Mutations in a minibinder against an ArsR-type helix-turn-helix protein

The binder covers a surface of the target formed by two helices, a pair of strands and the loop joining those strands. The target is an HTH arsR-type domain-containing protein from Cyanobacteriota, possibly a single domain of it. All structures and binding effects described here are computed, and none has been measured.

Target sequence: MQLTSTCDYLQLSPAALALMADFFKVLSEVSRLQIICCLKSGAKNVTQIIEATGLGQANVSKHLKLLAQAGIVTRTQQGVSVYYEIANPLLFEVCDLVCESLVAQMQQQNQQLEQLRAIKSAV

Starting binder, 93 residues: PFSFIRSMSFSEFMSAFERLLRRAVRRAGRADQAFDVFELLEGAFDDDGDDDEEFDSNIYALKEFFESTGASELFDLFLEYLDFYKARRRRAQ

A model of the two together, with the target as the first chain:
């Protein structure tokens, strides 16, 4: 992946940067990330999201409204049932990149701890 | 036959109606739809919109749901309160 070429195209107007900041602000909540994660397997109604996340009904409803307002999920009605799904699955690629970065950071920290433990154990 | 509901505030009616709805959906084995149905009912009171297809579609979906669960009287109760609520709001404007 060419991270530098992606960054080179981020010459955005102040208005575009504000939209980008708002998008990330919506993602910066554990409950909303849990909802996004459970939708990776497909569309779900509120009851199914509650079961998958363990979150309370009011919490799920509030966050789904915020996610829908931000364009992160789409709401589809089938009869009386209402389903939510991720509007653009490219969101999962963003989340995967963040996870990969965090894993790499944790592996570096673990290697540093292993080196320290080896020094402490030297006789 | 539903004249007593006209003394109820919106929150009083919706709280009482939710209890009736939950009993009806449980009896019909449809309890997993209770939240979605209640949200559609509640949303019908946000009627400052137009006579749009979404409102009409939601009303028809609710009618079909209440008929399929054997709870058509609850739908009649809902419609009577909805009409009363809308008339009351127009007078306040």
């Amino acid at each position: 992946m060419q991270l530098t070429s992606t960054c080179d195209y981020l010459q955005l107007s102040p208005a575009a940067l504000a939209l980008m900041a708002d998008f990330f602000k919506v993602l910066s909540e554990v409950s909303r990330l849990q909802i996004i994660c459970c939708l990776k397997s497909g569309a779900k109604n509120v009851t199914q999201i509650i079961e998958a996340t363990g979150l309370g009904q009011a919490n799920v409803s509030k966050h789904l409204k915020l996610l829908a307002q931000a364009g992160i999920v789409t709401r589809t009605q089938q009869g009386v049932s209402v389903y939510y799904e991720i509007a653009n699955p490219l969101l999962f690629e963003v989340c995967d990149l963040v996870c990969e970065s965090l894993v790499a950071q944790m592996q570096q920290q673990n290697q540093q701890l292993e080196q320290l433990r080896a020094i402490k154990s030297a006789v | 036959p539903f004249s007593f509901i006209r003394s109820m505030s919106f929150s009083e009616f919706m709280s009482a109606f939710e209890r009736l709805l939950r009993r009806a959906v449980r009896r019909a084995g449809r309890a997993d739809q209770a939240f979605d149905v209640f949200e559609l009912l509640e949303g019908a009171f946000d009627d400052d919109g137009d006579d749009d297809e979404e409102f009409d579609s939601n009303i028809y979906a609710l009618k079909e749901f209440f008929e399929s669960t054997g709870a058509s009287e609850l739908f009649d109760l809902f419609l009577e309160y909805l009409d009363f609520y809308k008339a009351r709001r127009r007078r306040a404007q």

Each mutant is made from the baseline, the best design so far, and compared with it. Mutated positions always belong to the binder, whose third and fourth helices face the target.

Mutant 1. F to D at position 35, in helix 3, replaces a ring that packs against target V46 and Q57. Predicted affinity decreases, and no reliable bound arrangement emerges. The loss of nonpolar surface may be costly in this particular background.

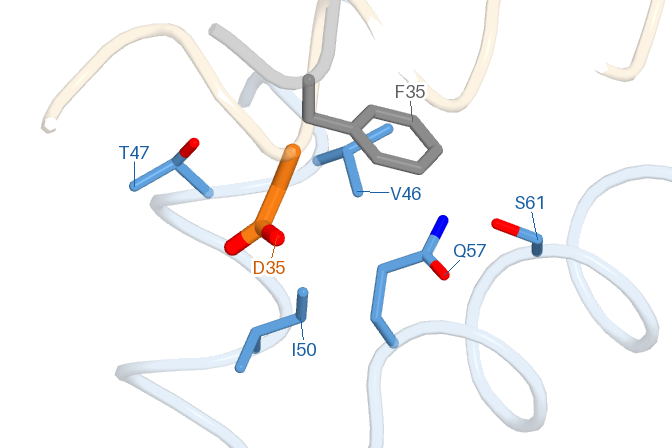
F to D at position 35 near target V46, I50 and Q57, with the old side chain gray, the new one orange and target residues blue. Only one of the repeated predictions is pictured each time, with dashes for its possible hydrogen bonds; the discussion ignores those that don't recur across predictions.

Mutant 2. D to N at position 36 alters a residue that lies against target S81 and V82 and hydrogen-bonds to the V82 backbone. The mutation is predicted to be damaging, and the binder's placement becomes uncertain. Asparagine is similar in size, so the charge or the second acceptor oxygen of aspartate probably matters.

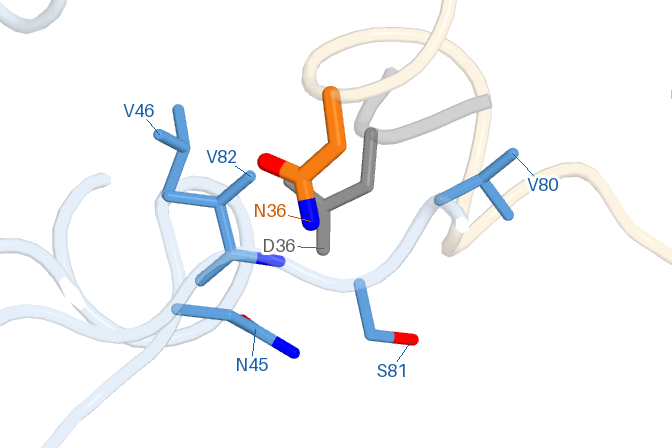
D to N at position 36, with target V46, S81 and V82.

Mutant 3. G to L at position 43 adds a side chain where helix 3 makes no steady contact. Predicted affinity rises, and this becomes the baseline. L43 packs against target R75 and V82, plausibly filling vacant space over the strands; leucine also favors a helix more than glycine does. Binder D36 gains hydrogen bonds to target T47 and S81, while binder D32 and Q33 lose theirs to those residues.

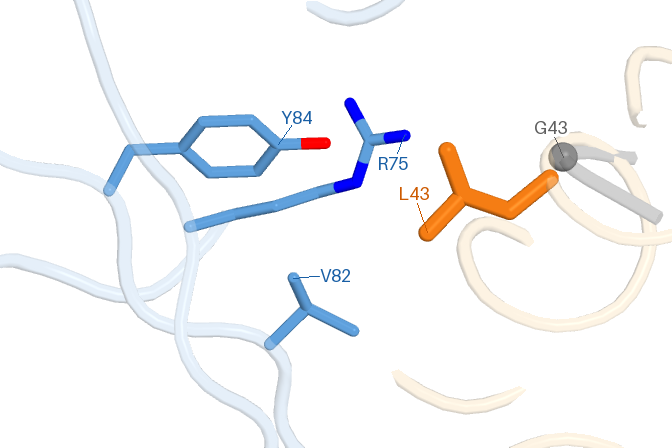
G to L at position 43, with target R75, V82 and Y84 and the old binder overlaid on the new pose.

Mutant 4. F to Q at position 35 is paired with F to N at position 65. The first ring now rests on target I50 and Q57, and the second, in helix 4, on target V80. The pair comes out far behind in the prediction, with no dependable pose. Exchanging two aromatic contacts for polar amides may be responsible, but their shares cannot be separated.

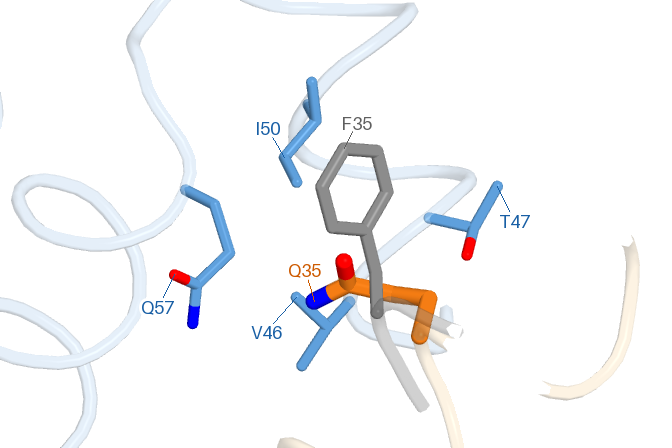
F to Q at position 35, overlaid on the earlier pose, with target V46, I50 and Q57.

Mutant 5. E to Y at position 54, in helix 4, replaces the salt-bridge partner of target R75. Predicted affinity falls sharply. The complex is no longer modelled with confidence, suggesting that a neutral ring cannot substitute for the charge pair.

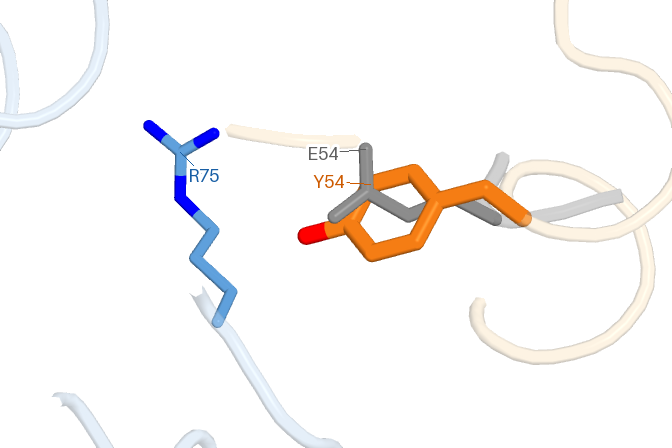
E to Y at position 54, with target R75.

Mutant 6. D to R at position 32 accompanies D to P at position 46. D32 only grazes target T47, whereas D46 packs against target K65 and forms a salt bridge with it. The combination is predicted to be severely damaging and yields no trustworthy pose. Proline removes the charge pair and may distort helix 3, although the charge reversal at 32 could also contribute.

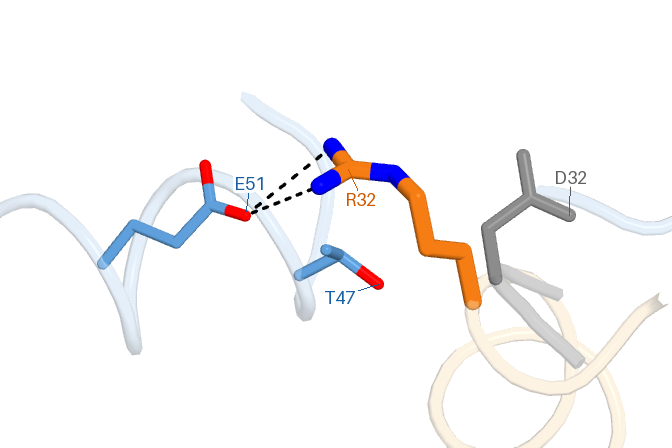
D to R at position 32, with target T47 and E51.

Mutant 7. E to H at position 39 changes a residue that packs against target V46, V82 and Y84 and hydrogen-bonds to target S61 and Y84. Predicted affinity increases, and the mutation is carried forward. H39 keeps all these contacts and adds packing against S61. A ring that can hydrogen-bond while uncharged probably suits this partly nonpolar site better than a carboxylate. Binder D36 also gains a bond to the target V46 backbone, while binder L40 loses contact with target Q77 and V82.

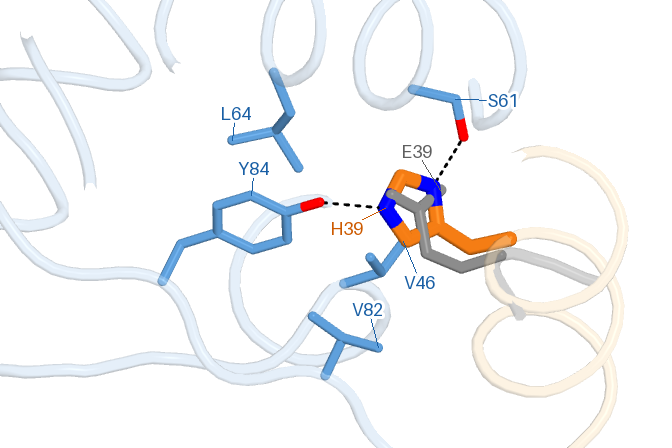
E to H at position 39, with target V46, S61, V82 and Y84.

Mutant 8. L to N at position 40 replaces a leucine resting on V80 in the target's loop. This mutant comes out behind in the prediction. N40 hydrogen-bonds to the V80 backbone but gives up the packing, and binder S57 loses its bonds to target Q77. The new polar contact apparently does not make up for these losses.

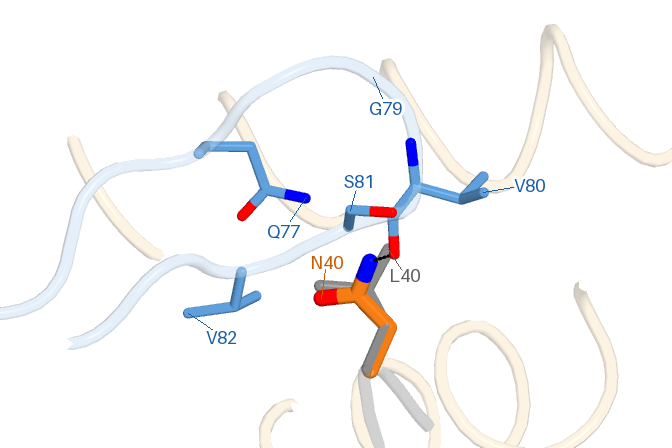
L to N at position 40, with target Q77, G79 and V80.

Mutant 9. A to L at position 61 and F to Y at position 65 enlarge two residues of helix 4. A61 touches target G79 and V80, and F65 touches V80. Predicted affinity decreases greatly. L61 retains only G79, Y65 stays on V80, and the contacts of binder S57 with target Q77 and binder L43 with target V82 disappear. Added bulk may displace the helix from the loop, though neither mutation is tested alone.

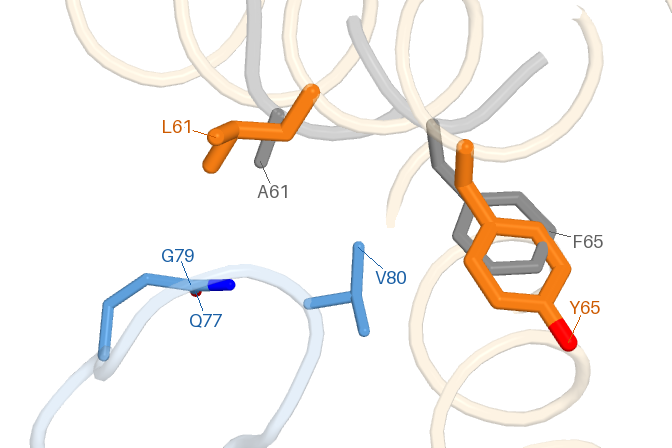
A to L at position 61 and F to Y at position 65, with target Q77, G79 and V80.

Mutant 10. V to A at position 37 comes with E to N at position 42. V37 packs against target V80, and E42 hydrogen-bonds to target S61. The pair is predicted to be tolerated, with no clear gain, so the baseline stays. A37 scarcely reaches V80, and N42 bonds to target Q57 instead. Binder Q33 and D36 pick up V80 while binder L43 loses its packing, so gains and losses may cancel.

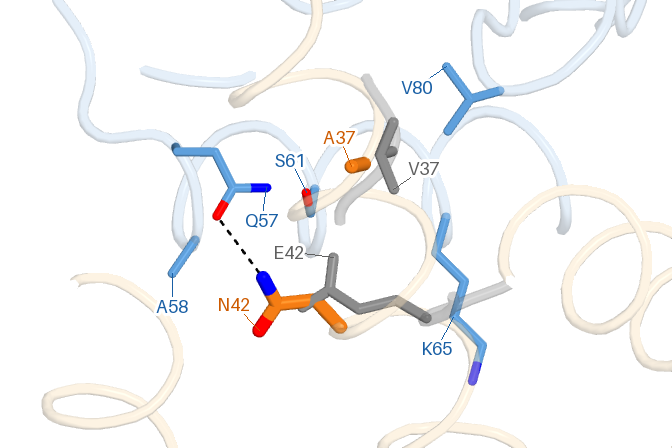
V to A at position 37 and E to N at position 42, with target Q57, S61 and V80.

Mutant 11. D to M at position 36 is combined with S to W at position 57. D36 hydrogen-bonds to the backbone of target V46 and T47 and to the T47 and S81 side chains; binder S57 bonds to target Q77. Predicted affinity falls steeply, and no clear pose remains. Both larger side chains are poorly suited to reproducing these bonds, so either could be responsible.

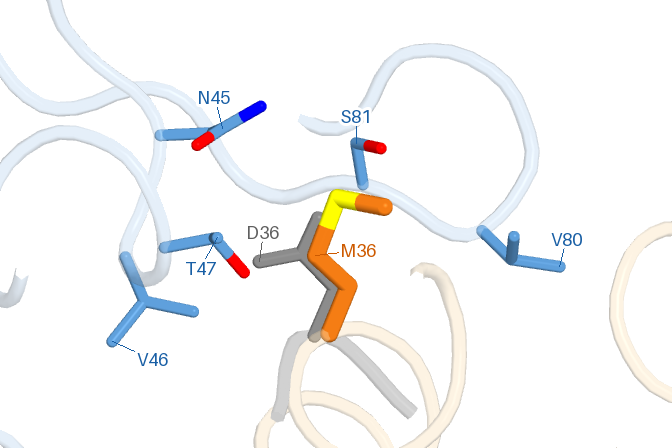
D to M at position 36, with target V46, T47 and S81.

Mutant 12. L to Q at position 40 again replaces the leucine on target V80. The prediction places this mutant behind the baseline. Q40 nevertheless packs against target V80 and V82 and hydrogen-bonds to the backbone of target G79 and V80. These contacts do not explain the result; as with asparagine, stripping water from an amide may cost more than its bonds return.

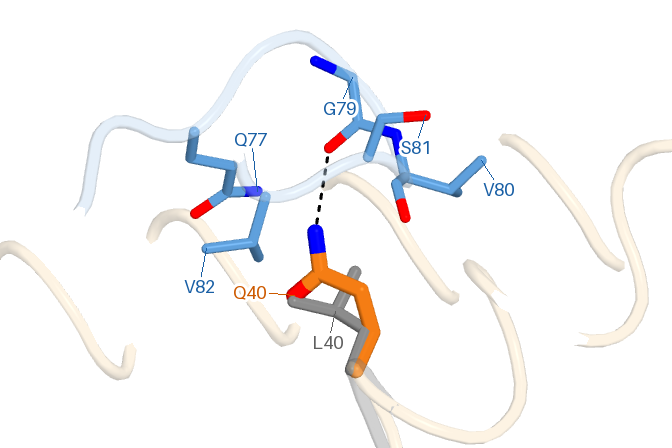
L to Q at position 40, with target G79, V80 and V82.

Mutant 13. V to P at position 37 alters another contact with target V80. It is predicted to be highly damaging, leaving the pose unresolved. Since alanine is tolerated here in mutant 10, disruption of helix 3 by proline is a likelier cause than lost packing.

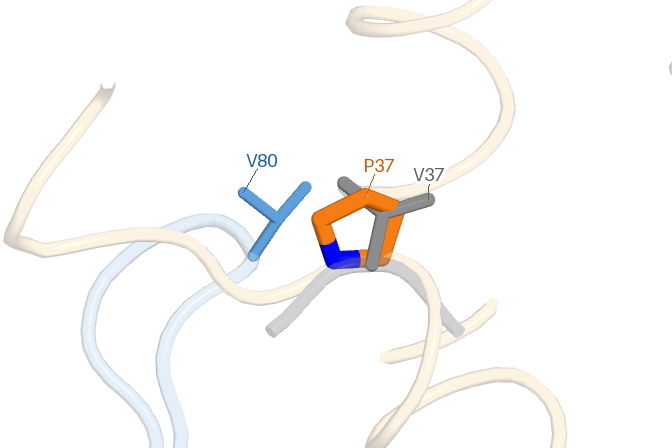
V to P at position 37, overlaid on the earlier pose, with target V80.

Mutant 14. F to D at position 35 is joined by F to M at position 38. Both rings touch target Q57, and F35 also touches target I50. Predicted affinity rises, and both mutations enter the baseline. D35 and M38 keep those contacts, and binder H39 now reaches target L64, although binder E42 and N58 each lose a hydrogen bond. Flexible methionine may let the helix settle differently. D35 alone is unfavorable in mutant 1, but that background also lacks H39 and L43, so M38 cannot be given sole credit.

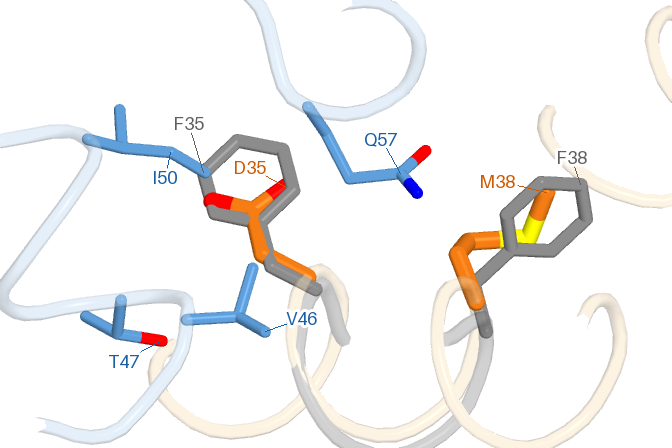
F to D at position 35 and F to M at position 38, with target I50 and Q57.

Mutant 15. H to Q at position 39 is made with L to K at position 40. H39 contacts target V46, S61, L64, V82 and Y84, and L40 lies on target V80. Predicted affinity drops substantially, and the binder cannot be placed reliably. Losing the fitted ring and putting a charge beside a valine are both plausible causes.

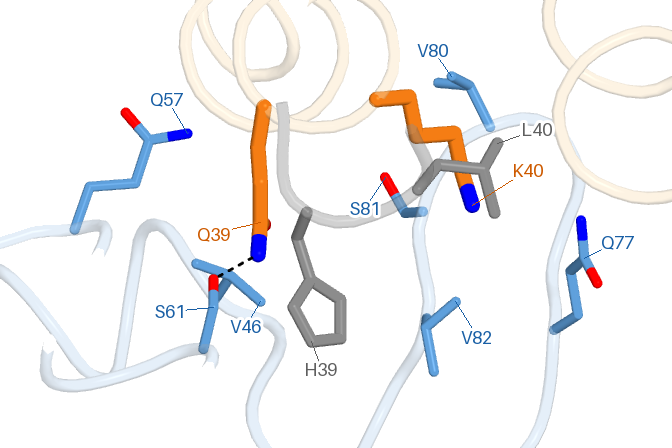
H to Q at position 39 and L to K at position 40, with target V46, S61, V80 and V82.

Mutant 16. E to P at position 54 accompanies A to N at position 61. E54 forms a salt bridge with target R75, and A61 touches target G79. In the prediction, this pair finishes well behind. P54 makes no steady contact, while N61 packs on G79 and bonds to its backbone. The hydrogen bonding to target Q77 passes from binder S57 to N58. The lost salt bridge, as in mutant 5, may contribute, along with helix strain or crowding at 61.

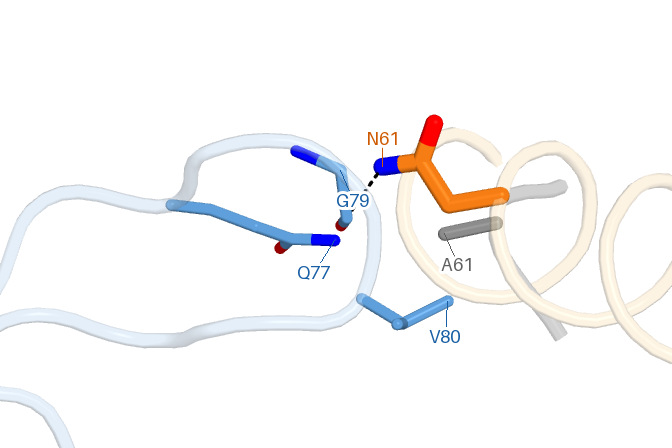
A to N at position 61, with target Q77, G79 and V80.

Mutant 17. S to E at position 68 changes a helix 4 residue with no steady target contact. Predicted affinity is essentially unchanged, and the baseline is kept. E68 also makes no lasting contact, which probably explains its indifference.

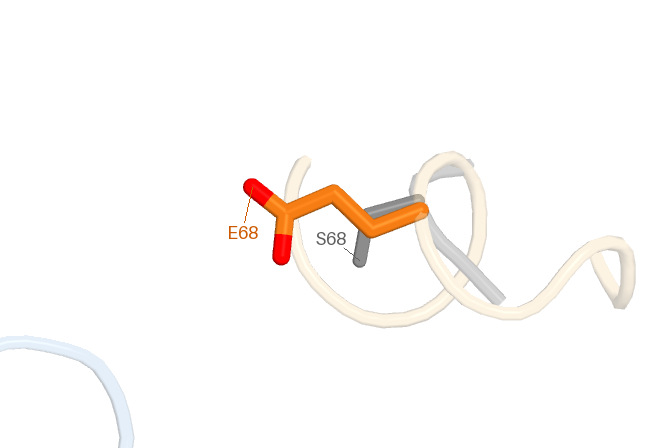
S to E at position 68, with no target residue near enough to be drawn.

The best design is mutant 14, which carries D35, M38, H39 and L43. It comes out far ahead of the start in the prediction, and its interface is modelled with confidence.

Final sequence: PFSFIRSMSFSEFMSAFERLLRRAVRRAGRADQADDVMHLLELAFDDDGDDDEEFDSNIYALKEFFESTGASELFDLFLEYLDFYKARRRRAQ

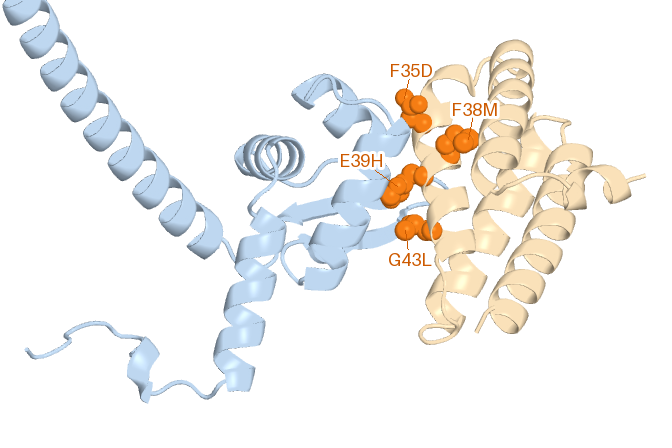
The final complex, with the target pale blue, the binder pale orange and side chains that differ from the start as orange spheres.

The predictions favor a binder whose helix 3 presents a histidine at 39 to target V46, S61, L64, V82 and Y84, and a leucine at 43 to target R75 and V82. They favor aspartate at 36, accepting hydrogen bonds around target V46, T47 and S81, and acidic residues at 54 and, less certainly, 46, paired with target R75 and K65. The target's loop appears to prefer nonpolar cover for V80, particularly leucine at 40, with small residues at 57 and 61 beside target Q77 and G79, though those two are changed only in pairs. Near target I50 and Q57, D35 and M38 are favored together in the final background. The predictions argue against proline in the contacting helices, polar replacements for binder L40, extra bulk against the loop and removal of either salt bridge.